# Mutating a nanobody against a DUF262 domain-containing protein

The target was a DUF262 domain-containing protein, possibly a single domain of it.

Target sequence: MKEKAYCLDGYQRLAVAVVKQAVTDYEIALKKLKRNRKDIWASQMRNDCERFFEDEISMYTDIDGKAIMSAIKKRVGW

Starting nanobody, numbered sequentially along the chain: QVQLQESGGGLVQPGGSLRLSCAASGTTLSDVWVGWYRQAPGKERELVASIFFNGLTFYAESVEGRFTISRDNVKNTLYLQMNSLKPEDTAMYYCRDQDTGSWGQGTQVTVSS

All structures and binding effects described here came from computation, not from measurement.

## Round 1: W33D

The binder's W33, in CDR1, rested against the target's V19, T61, I63 and I68. Predicted affinity fell after W33D, and the mutation was dropped. The variant could not be placed on the target with confidence. Aspartate is costly to strip of water, so it probably made a poor substitute for a ring lying among mostly nonpolar side chains.

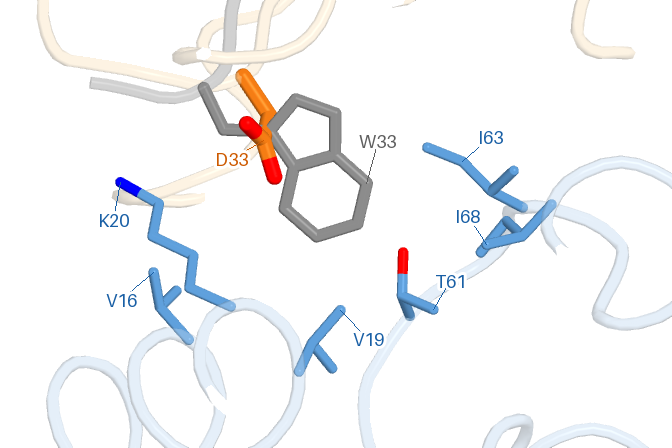
W33D near target residues V19, T61, I63 and I68, with the old side chain gray, the new one orange and the target's residues blue. These views use one predicted model apiece and draw its polar contacts as dashes; the text follows the consensus of the predictions, so the two can differ.

## Round 2: T100S

In CDR3, the binder's T100 only grazed the target's Q12. The T100S variant was predicted to associate about as readily as the best design so far, and was not kept. Serine brushed the target's D9 instead, while the binder's F52 reached target K20 and its F58 reached target A71. A methyl group at the rim of the interface seemed to matter little.

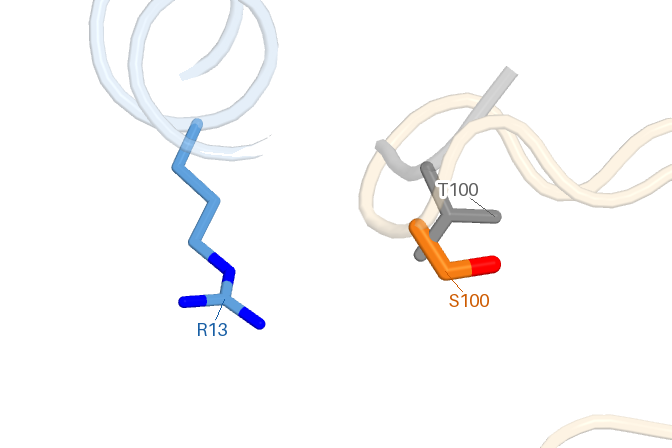
T100S beside the target's R13.

## Round 3: F52L

The binder's F52, in CDR2, lay against the target's V23 and I68. Against the starting design, F52L was predicted to leave binding essentially unchanged, so phenylalanine stayed. Leucine held on to V23 but no longer reached I68. A smaller nonpolar side chain apparently did the job without an aromatic ring.

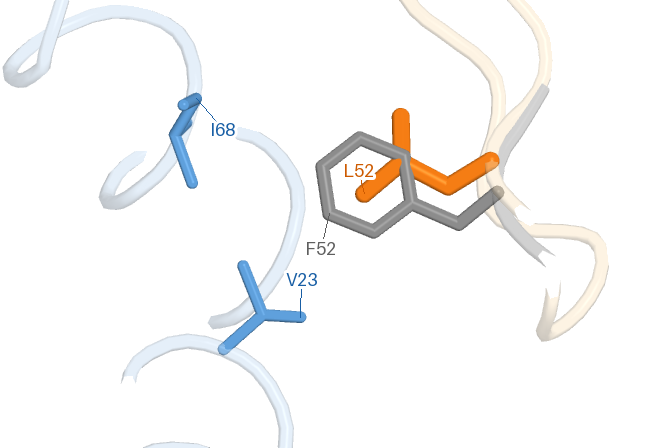
F52L with the target's V23 and I68.

## Round 4: R96M

The binder's R96, in CDR3, formed a salt bridge with D62 in a target loop. Predicted affinity after R96M was about the same, and arginine was retained.

Methionine merely skimmed the target's Q12, and the binder's framework residue Y37 also lost its hydrogen bond to D62. Elsewhere, binder W33 met target V16, binder F52 met target V19, and binder N54 hydrogen-bonded to target E27. These gains may have offset the losses, or the bonds to D62 may have been worth little.

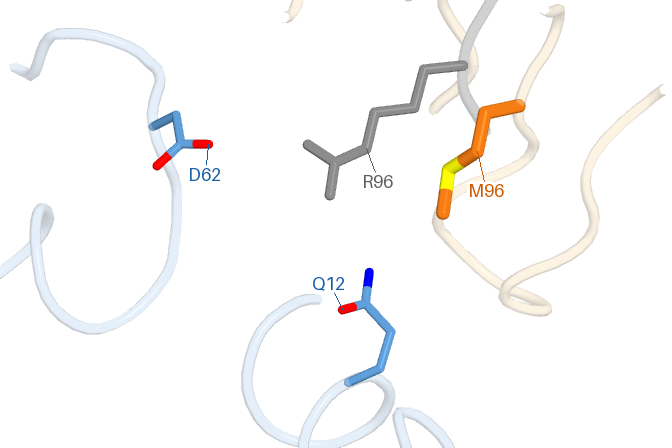
R96M with the target's Q12 and D62.

## Round 5: S50G + D99I + T100L

The binder's S50, in CDR2, lightly touched the target's I63. In CDR3, D99 paired with target K20 and T100 grazed target Q12. The triple variant was predicted to associate about as readily as the starting design, which remained the best so far.

I99 settled against the target's Q12 and V16, while G50 and L100 found no lasting partner. Hydrogen bonds from binder Y37 to target D62 and from the binder's Q98 backbone to target Q12 disappeared. New packing may have roughly paid for the lost polar bonds.

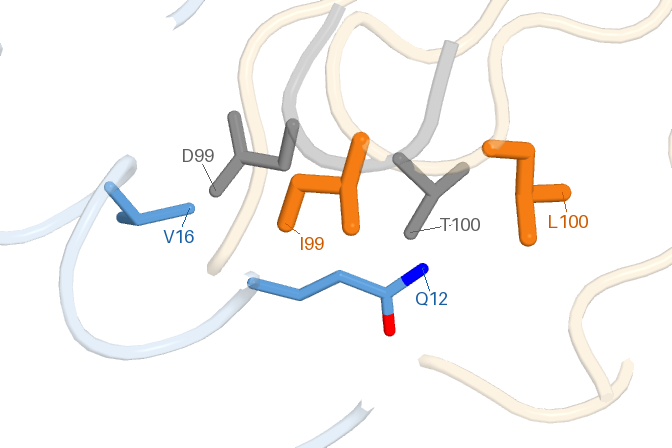
D99I and T100L near the target's Q12 and V16, with the old binder laid onto the new pose.

## Round 6: N54F + G55P + G101F

In CDR2, the backbone of the binder's N54 hydrogen-bonded to the target's R75, which G55 also brushed. G101, in CDR3, sat at the edge of target Q12. Against the best design so far, these mutations were predicted to make a poorer binder and were discarded.

No reliable binding arrangement emerged. Asparagine and glycine often support tight turns, and proline restricts the backbone, so CDR2 may have been distorted. The new ring at 101 could also have contributed.

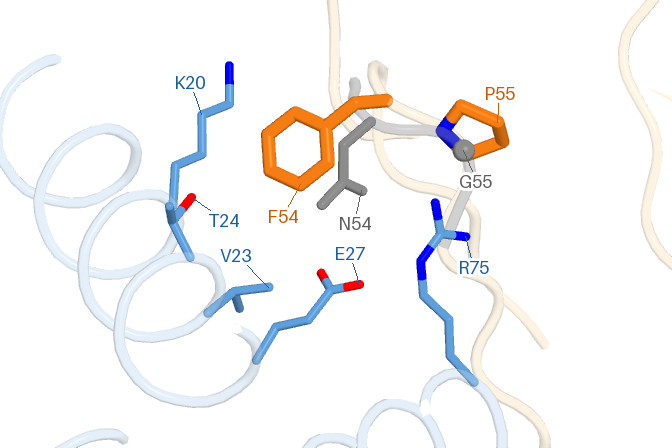
N54F and G55P near the target's V23, E27 and R75.

## Round 7: R96F

This mutation put a ring in place of the binder's R96, the salt-bridge partner of target D62. Predicted affinity after R96F was effectively unchanged, and it was not adopted. Phenylalanine only grazed the target's Q12, while binder W33 gained target V16 and binder F58 gained target A71. Together with R96M, this suggested that the salt bridge was dispensable.

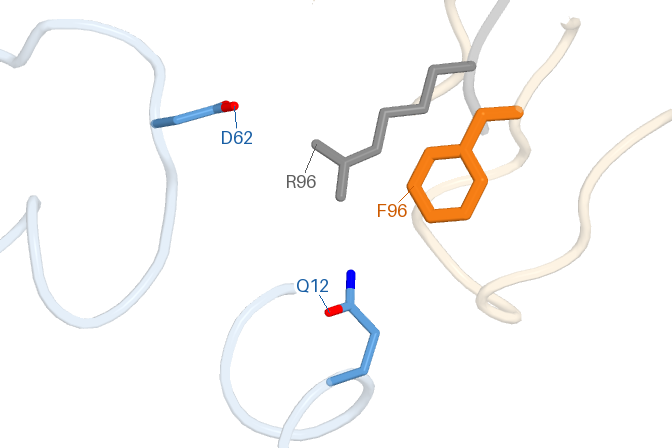
R96F with the target's Q12 and D62.

## Round 8: F58V

The binder's F58, in CDR2, leaned on I63 in a target loop. The F58V variant was predicted to associate far more readily than the starting design, and became the best design so far.

Valine nestled against A67 and I68 in the neighboring target helix. Its short, branched side chain probably fitted this surface more snugly than the ring could. Because this was a single mutation, the gain could be assigned to position 58.

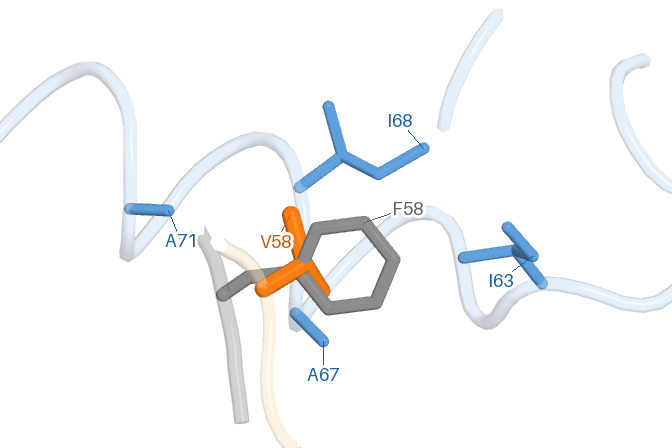
F58V with the target's I63, A67, I68 and A71.

## Round 9: V32N

The binder's V32, in CDR1, had no consistent contact with the target. Against the F58V design, V32N was predicted to give a comparable binder and was set aside. Asparagine made only glancing contact with the target's K20, presumably too little to matter.

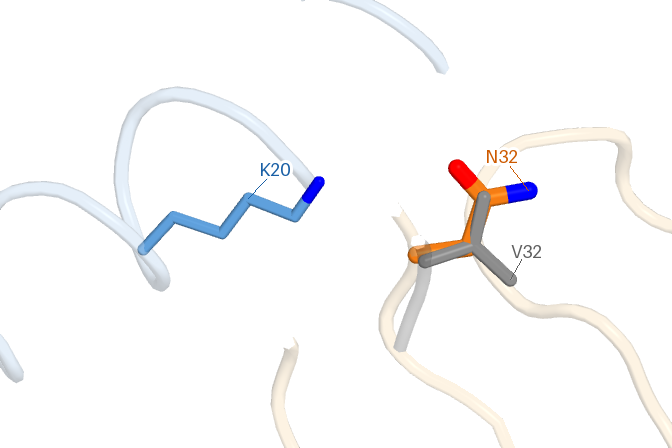
V32N beside the target's K20.

## Round 10: D99Y

The binder's D99 made a salt bridge with the target's K20. Predicted affinity was reduced after D99Y, so aspartate stayed.

Tyrosine lay against the target's R13 and V16, and binder F52 picked up target I63. This packing apparently failed to repay the lost charge pair. Isoleucine had been tolerated here among other mutations in round 5, so the bulk of the ring may also have counted.

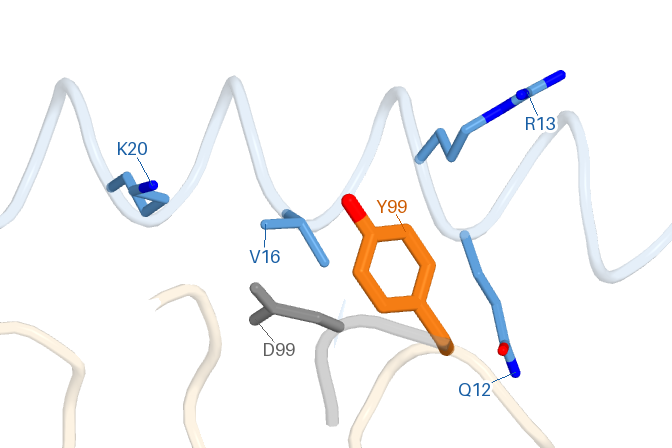
D99Y with the target's R13, V16 and K20.

## Round 11: F52Y + G55D + G101R

The binder's F52 now rested on the target's V23, while its G55 and G101 skimmed target R75 and Q12, respectively. The variant was predicted to associate less readily than the best design so far and was dropped.

Y52 kept V23, leaned on target K20 and hydrogen-bonded to that residue's backbone. D55 still only brushed R75, and R101 brushed target Y60. Binder W33 traded target T61 for I68, and binder Q98 and D99 gained target I63 and V16, respectively. However, binder V58 lost target I68 and binder Y37 stopped resting on target D62. The disturbance around V58 may have outweighed the gains, though no single mutation could be blamed.

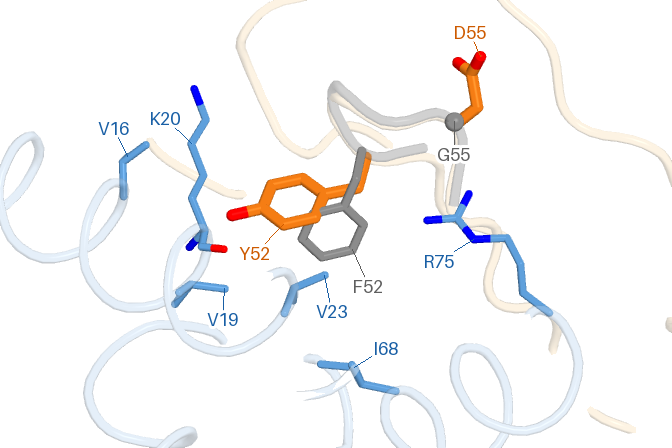
F52Y and G55D near the target's K20, V23 and R75.

## Round 12: S50K + N54E + L56N

All three sites lay in the binder's CDR2. S50 grazed the target's I63, N54 bonded through its backbone to target R75, and L56 lay across target A71, I72 and R75. Against the best design so far, the set was predicted to make a far poorer binder and was rejected.

The variant had no dependable modelled position on the target. Putting polar asparagine on a nonpolar helix face was one plausible cause, and putting charged lysine near I63 was another.

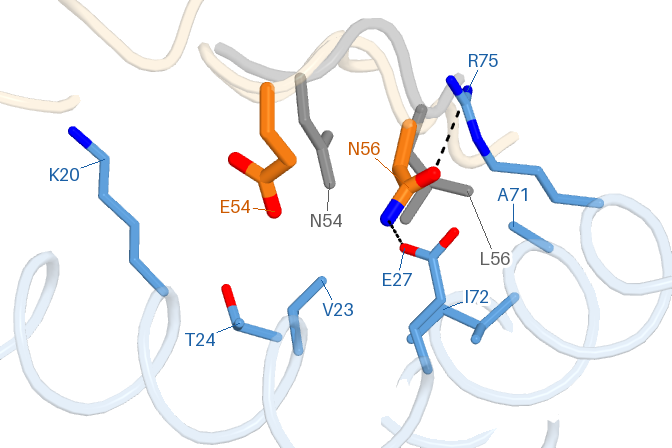
L56N and N54E near the target's E27, A71, I72 and R75.

## Round 13: V32N + W33L + Q98L

The binder's V32 had no steady partner, W33 covered the target's V19, T61 and I63, and the backbone of Q98, in CDR3, bonded to target Q12. Predicted affinity improved greatly after these mutations, and all three were carried forward.

L33 sat against the target's V16 and I63. L98 preserved the backbone bond and also reached I63, as did binder F52 and V58. N32 brushed target K20, which gained a hydrogen bond from the backbone of binder D31. Closer nonpolar packing around I63 was a likely explanation. V32N alone had been neutral, which pointed toward the leucines, but their contributions were not separated.

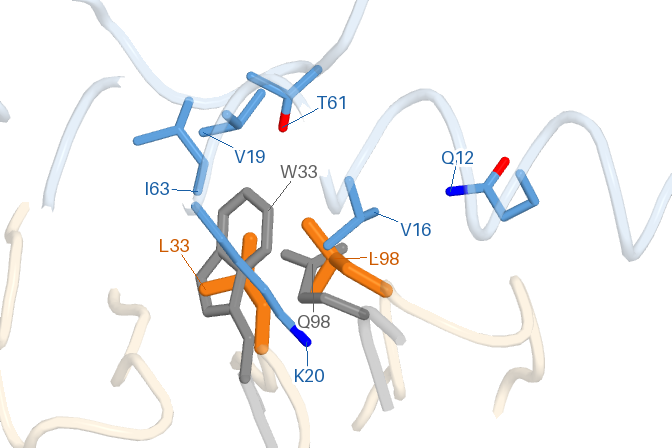
W33L and Q98L with the target's Q12, V16, V19 and I63.

## Round 14: V58S

The binder's V58 was now seated against the target's I63, A67 and I68. The V58S variant was predicted to associate far less readily than the best design so far, so valine stayed.

Serine hardly reached any of these residues, and binder L98 lost I63 as well. With phenylalanine apparently too bulky and serine too small and polar, this patch seemed to require a compact hydrophobic group.

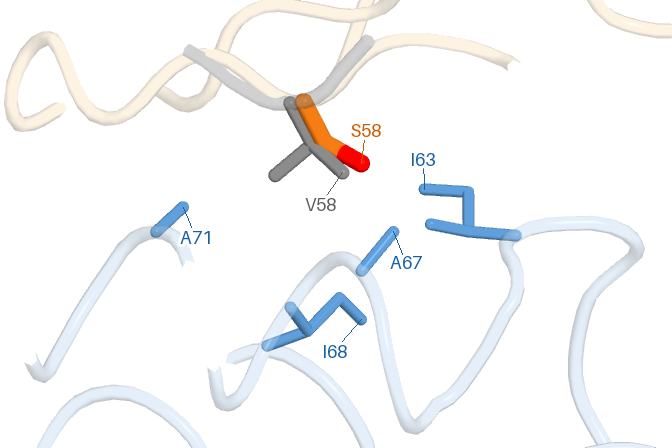
V58S with the target's I63, A67 and I68.

## Round 15: F53E + N54E + T57W

In the binder's CDR2, F53 rested on the target's K20, the N54 backbone bonded to target R75, and T57 skimmed target A71. Against the best design so far, this combination was predicted to give a much weaker binder and was discarded.

E53 formed a salt bridge with R75 but came close to the target's negatively charged E27. E54 kept the backbone bond, and W57 still only skimmed A71. Binder F52 gained target I68, while binder D31 lost target K20 and binder V58 lost target I63. Repulsion from E27 and looser packing may both have contributed.

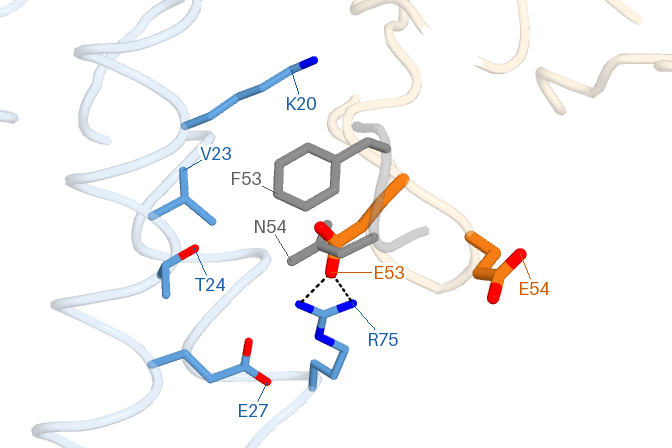
F53E and N54E near the target's K20, E27 and R75.

## Round 16: D31E + L33V + F53D

The backbone of the binder's D31, in CDR1, bonded to the target's K20. Binder L33 touched target V16 and I63, and binder F53 lay on K20. Predicted affinity improved after these mutations, giving a new best design so far.

E31 kept the backbone bond, V33 contacted V16 and K20, and D53 still lay against K20. An acid beside that lysine may have been favorable, although no salt bridge from D53 appeared. Unlike the longer glutamate in round 15, it showed no close approach to target E27. The gain belonged to the set as a whole.

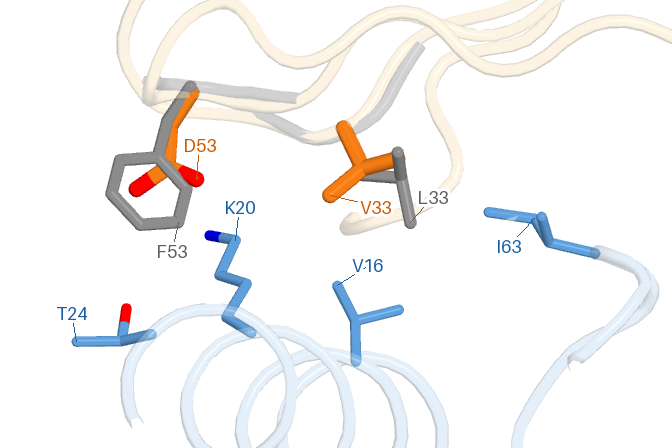
L33V and F53D with the target's V16, K20 and I63.

## Round 17: V58T + L98A + D99L

The binder's V58 contacted the target's I63, A67 and I68. Its L98 touched I63 and bonded to target Q12, while its D99 rested on target V16 and paired with target K20. The variant was predicted to associate less readily than the best design so far and was not kept.

T58 maintained valine's contacts, but A98 only grazed Q12 and V16, and L99 lay on target R13 and V16. Binder D53 took over the salt bridge to K20. Binder S50 gained target I63 and binder F52 gained target I68, while binder V33 lost V16. A hydroxyl on the nonpolar patch, a shortened side chain at 98 or the missing acid at 99 could each have been costly.

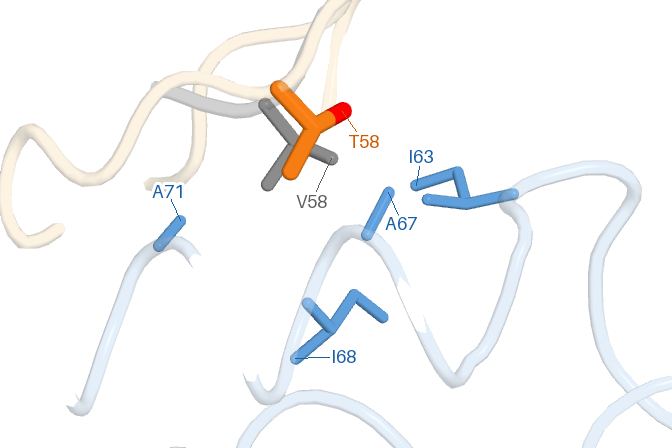
V58T with the target's I63, A67 and I68.

## Round 18: N32I + V33M + D53F

The binder's N32 brushed the target's K20, V33 touched target V16 and K20, and D53 lay against K20. Against the best design so far, these mutations were predicted to make a poorer binder and were dropped.

I32 and F53 made the same contacts as their predecessors, and M33 added target V19. Binder F52 exchanged V19 for target I68, and the backbone of binder D99 bonded to target Q12. These contacts did not explain the decline, though crowding or the loss of an acid near K20 was possible.

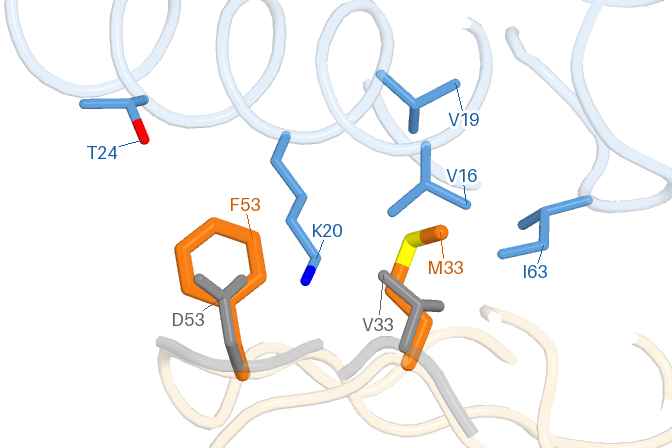
V33M and D53F with the target's V16, V19 and K20.

## Round 19: G101S

The binder's G101 made only slight contact with the target's Q12. Predicted affinity after G101S was about the same, so glycine stayed. Serine rested more fully against Q12, but this small addition at the rim seemed to bring little benefit.

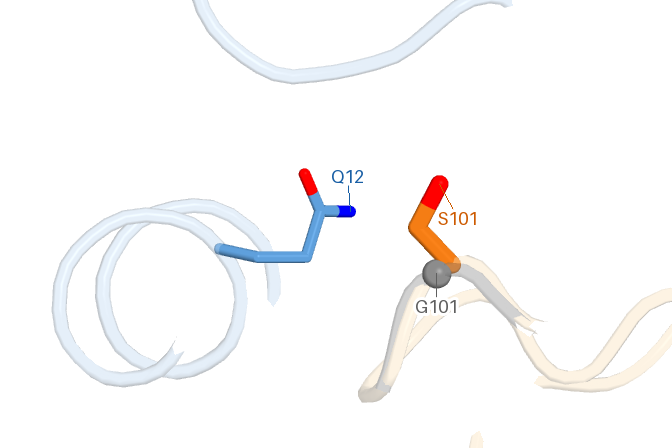
G101S beside the target's Q12.

## The resulting design and what the target favored

The best design overall came from round 16 and carried D31E + V32N + W33V + F53D + F58V + Q98L relative to the start. It was predicted to bind far better than the starting nanobody, with a confidently modelled interface.

Final sequence: QVQLQESGGGLVQPGGSLRLSCAASGTTLSENVVGWYRQAPGKERELVASIFDNGLTVYAESVEGRFTISRDNVKNTLYLQMNSLKPEDTAMYYCRDLDTGSWGQGTQVTVSS

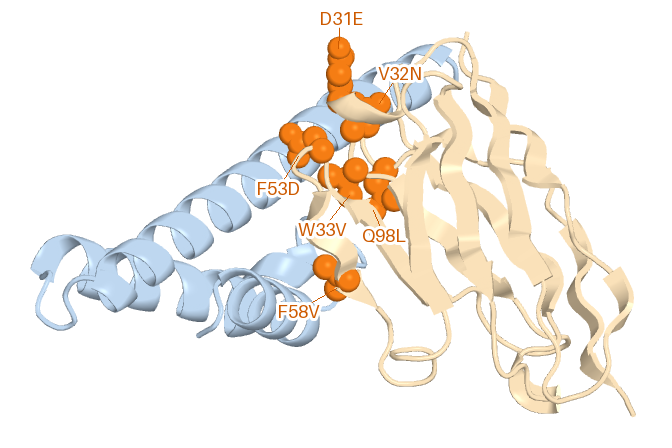
The whole final complex, with the target pale blue, the binder pale orange and the side chains that differ from the start as orange spheres.

The predictions favored well-fitted hydrophobic side chains over the target's I63, A67 and I68. The clearest case was binder position 58, where valine outperformed both phenylalanine and serine. Binder L47, F52 and L98 completed the packing around I63. Binder F52 also covered target V19 and V23, and leucine had been tolerated there earlier. The improved designs had leucine or valine at binder position 33, against target V16, and kept binder L56 across target A71, I72 and R75.

Around this core, the predictions favored acidic binder residues near the target's K20, with D99 forming the salt bridge and D53 alongside, though D53 was never tested alone. Backbone hydrogen bonds from binder positions 31, 54 and 98 reached target K20, R75 and Q12, respectively. The salt bridge from binder R96 to target D62 appeared optional, and serine at binder position 100 or 101 changed little.

The predictions argued against aspartate at binder position 33, a ring or a small polar group at 58, and tyrosine at 99. Less certainly, because the evidence came from combined mutations, they also argued against replacing the binder's N54, G55 or L56, and against extending an acid toward the target's E27.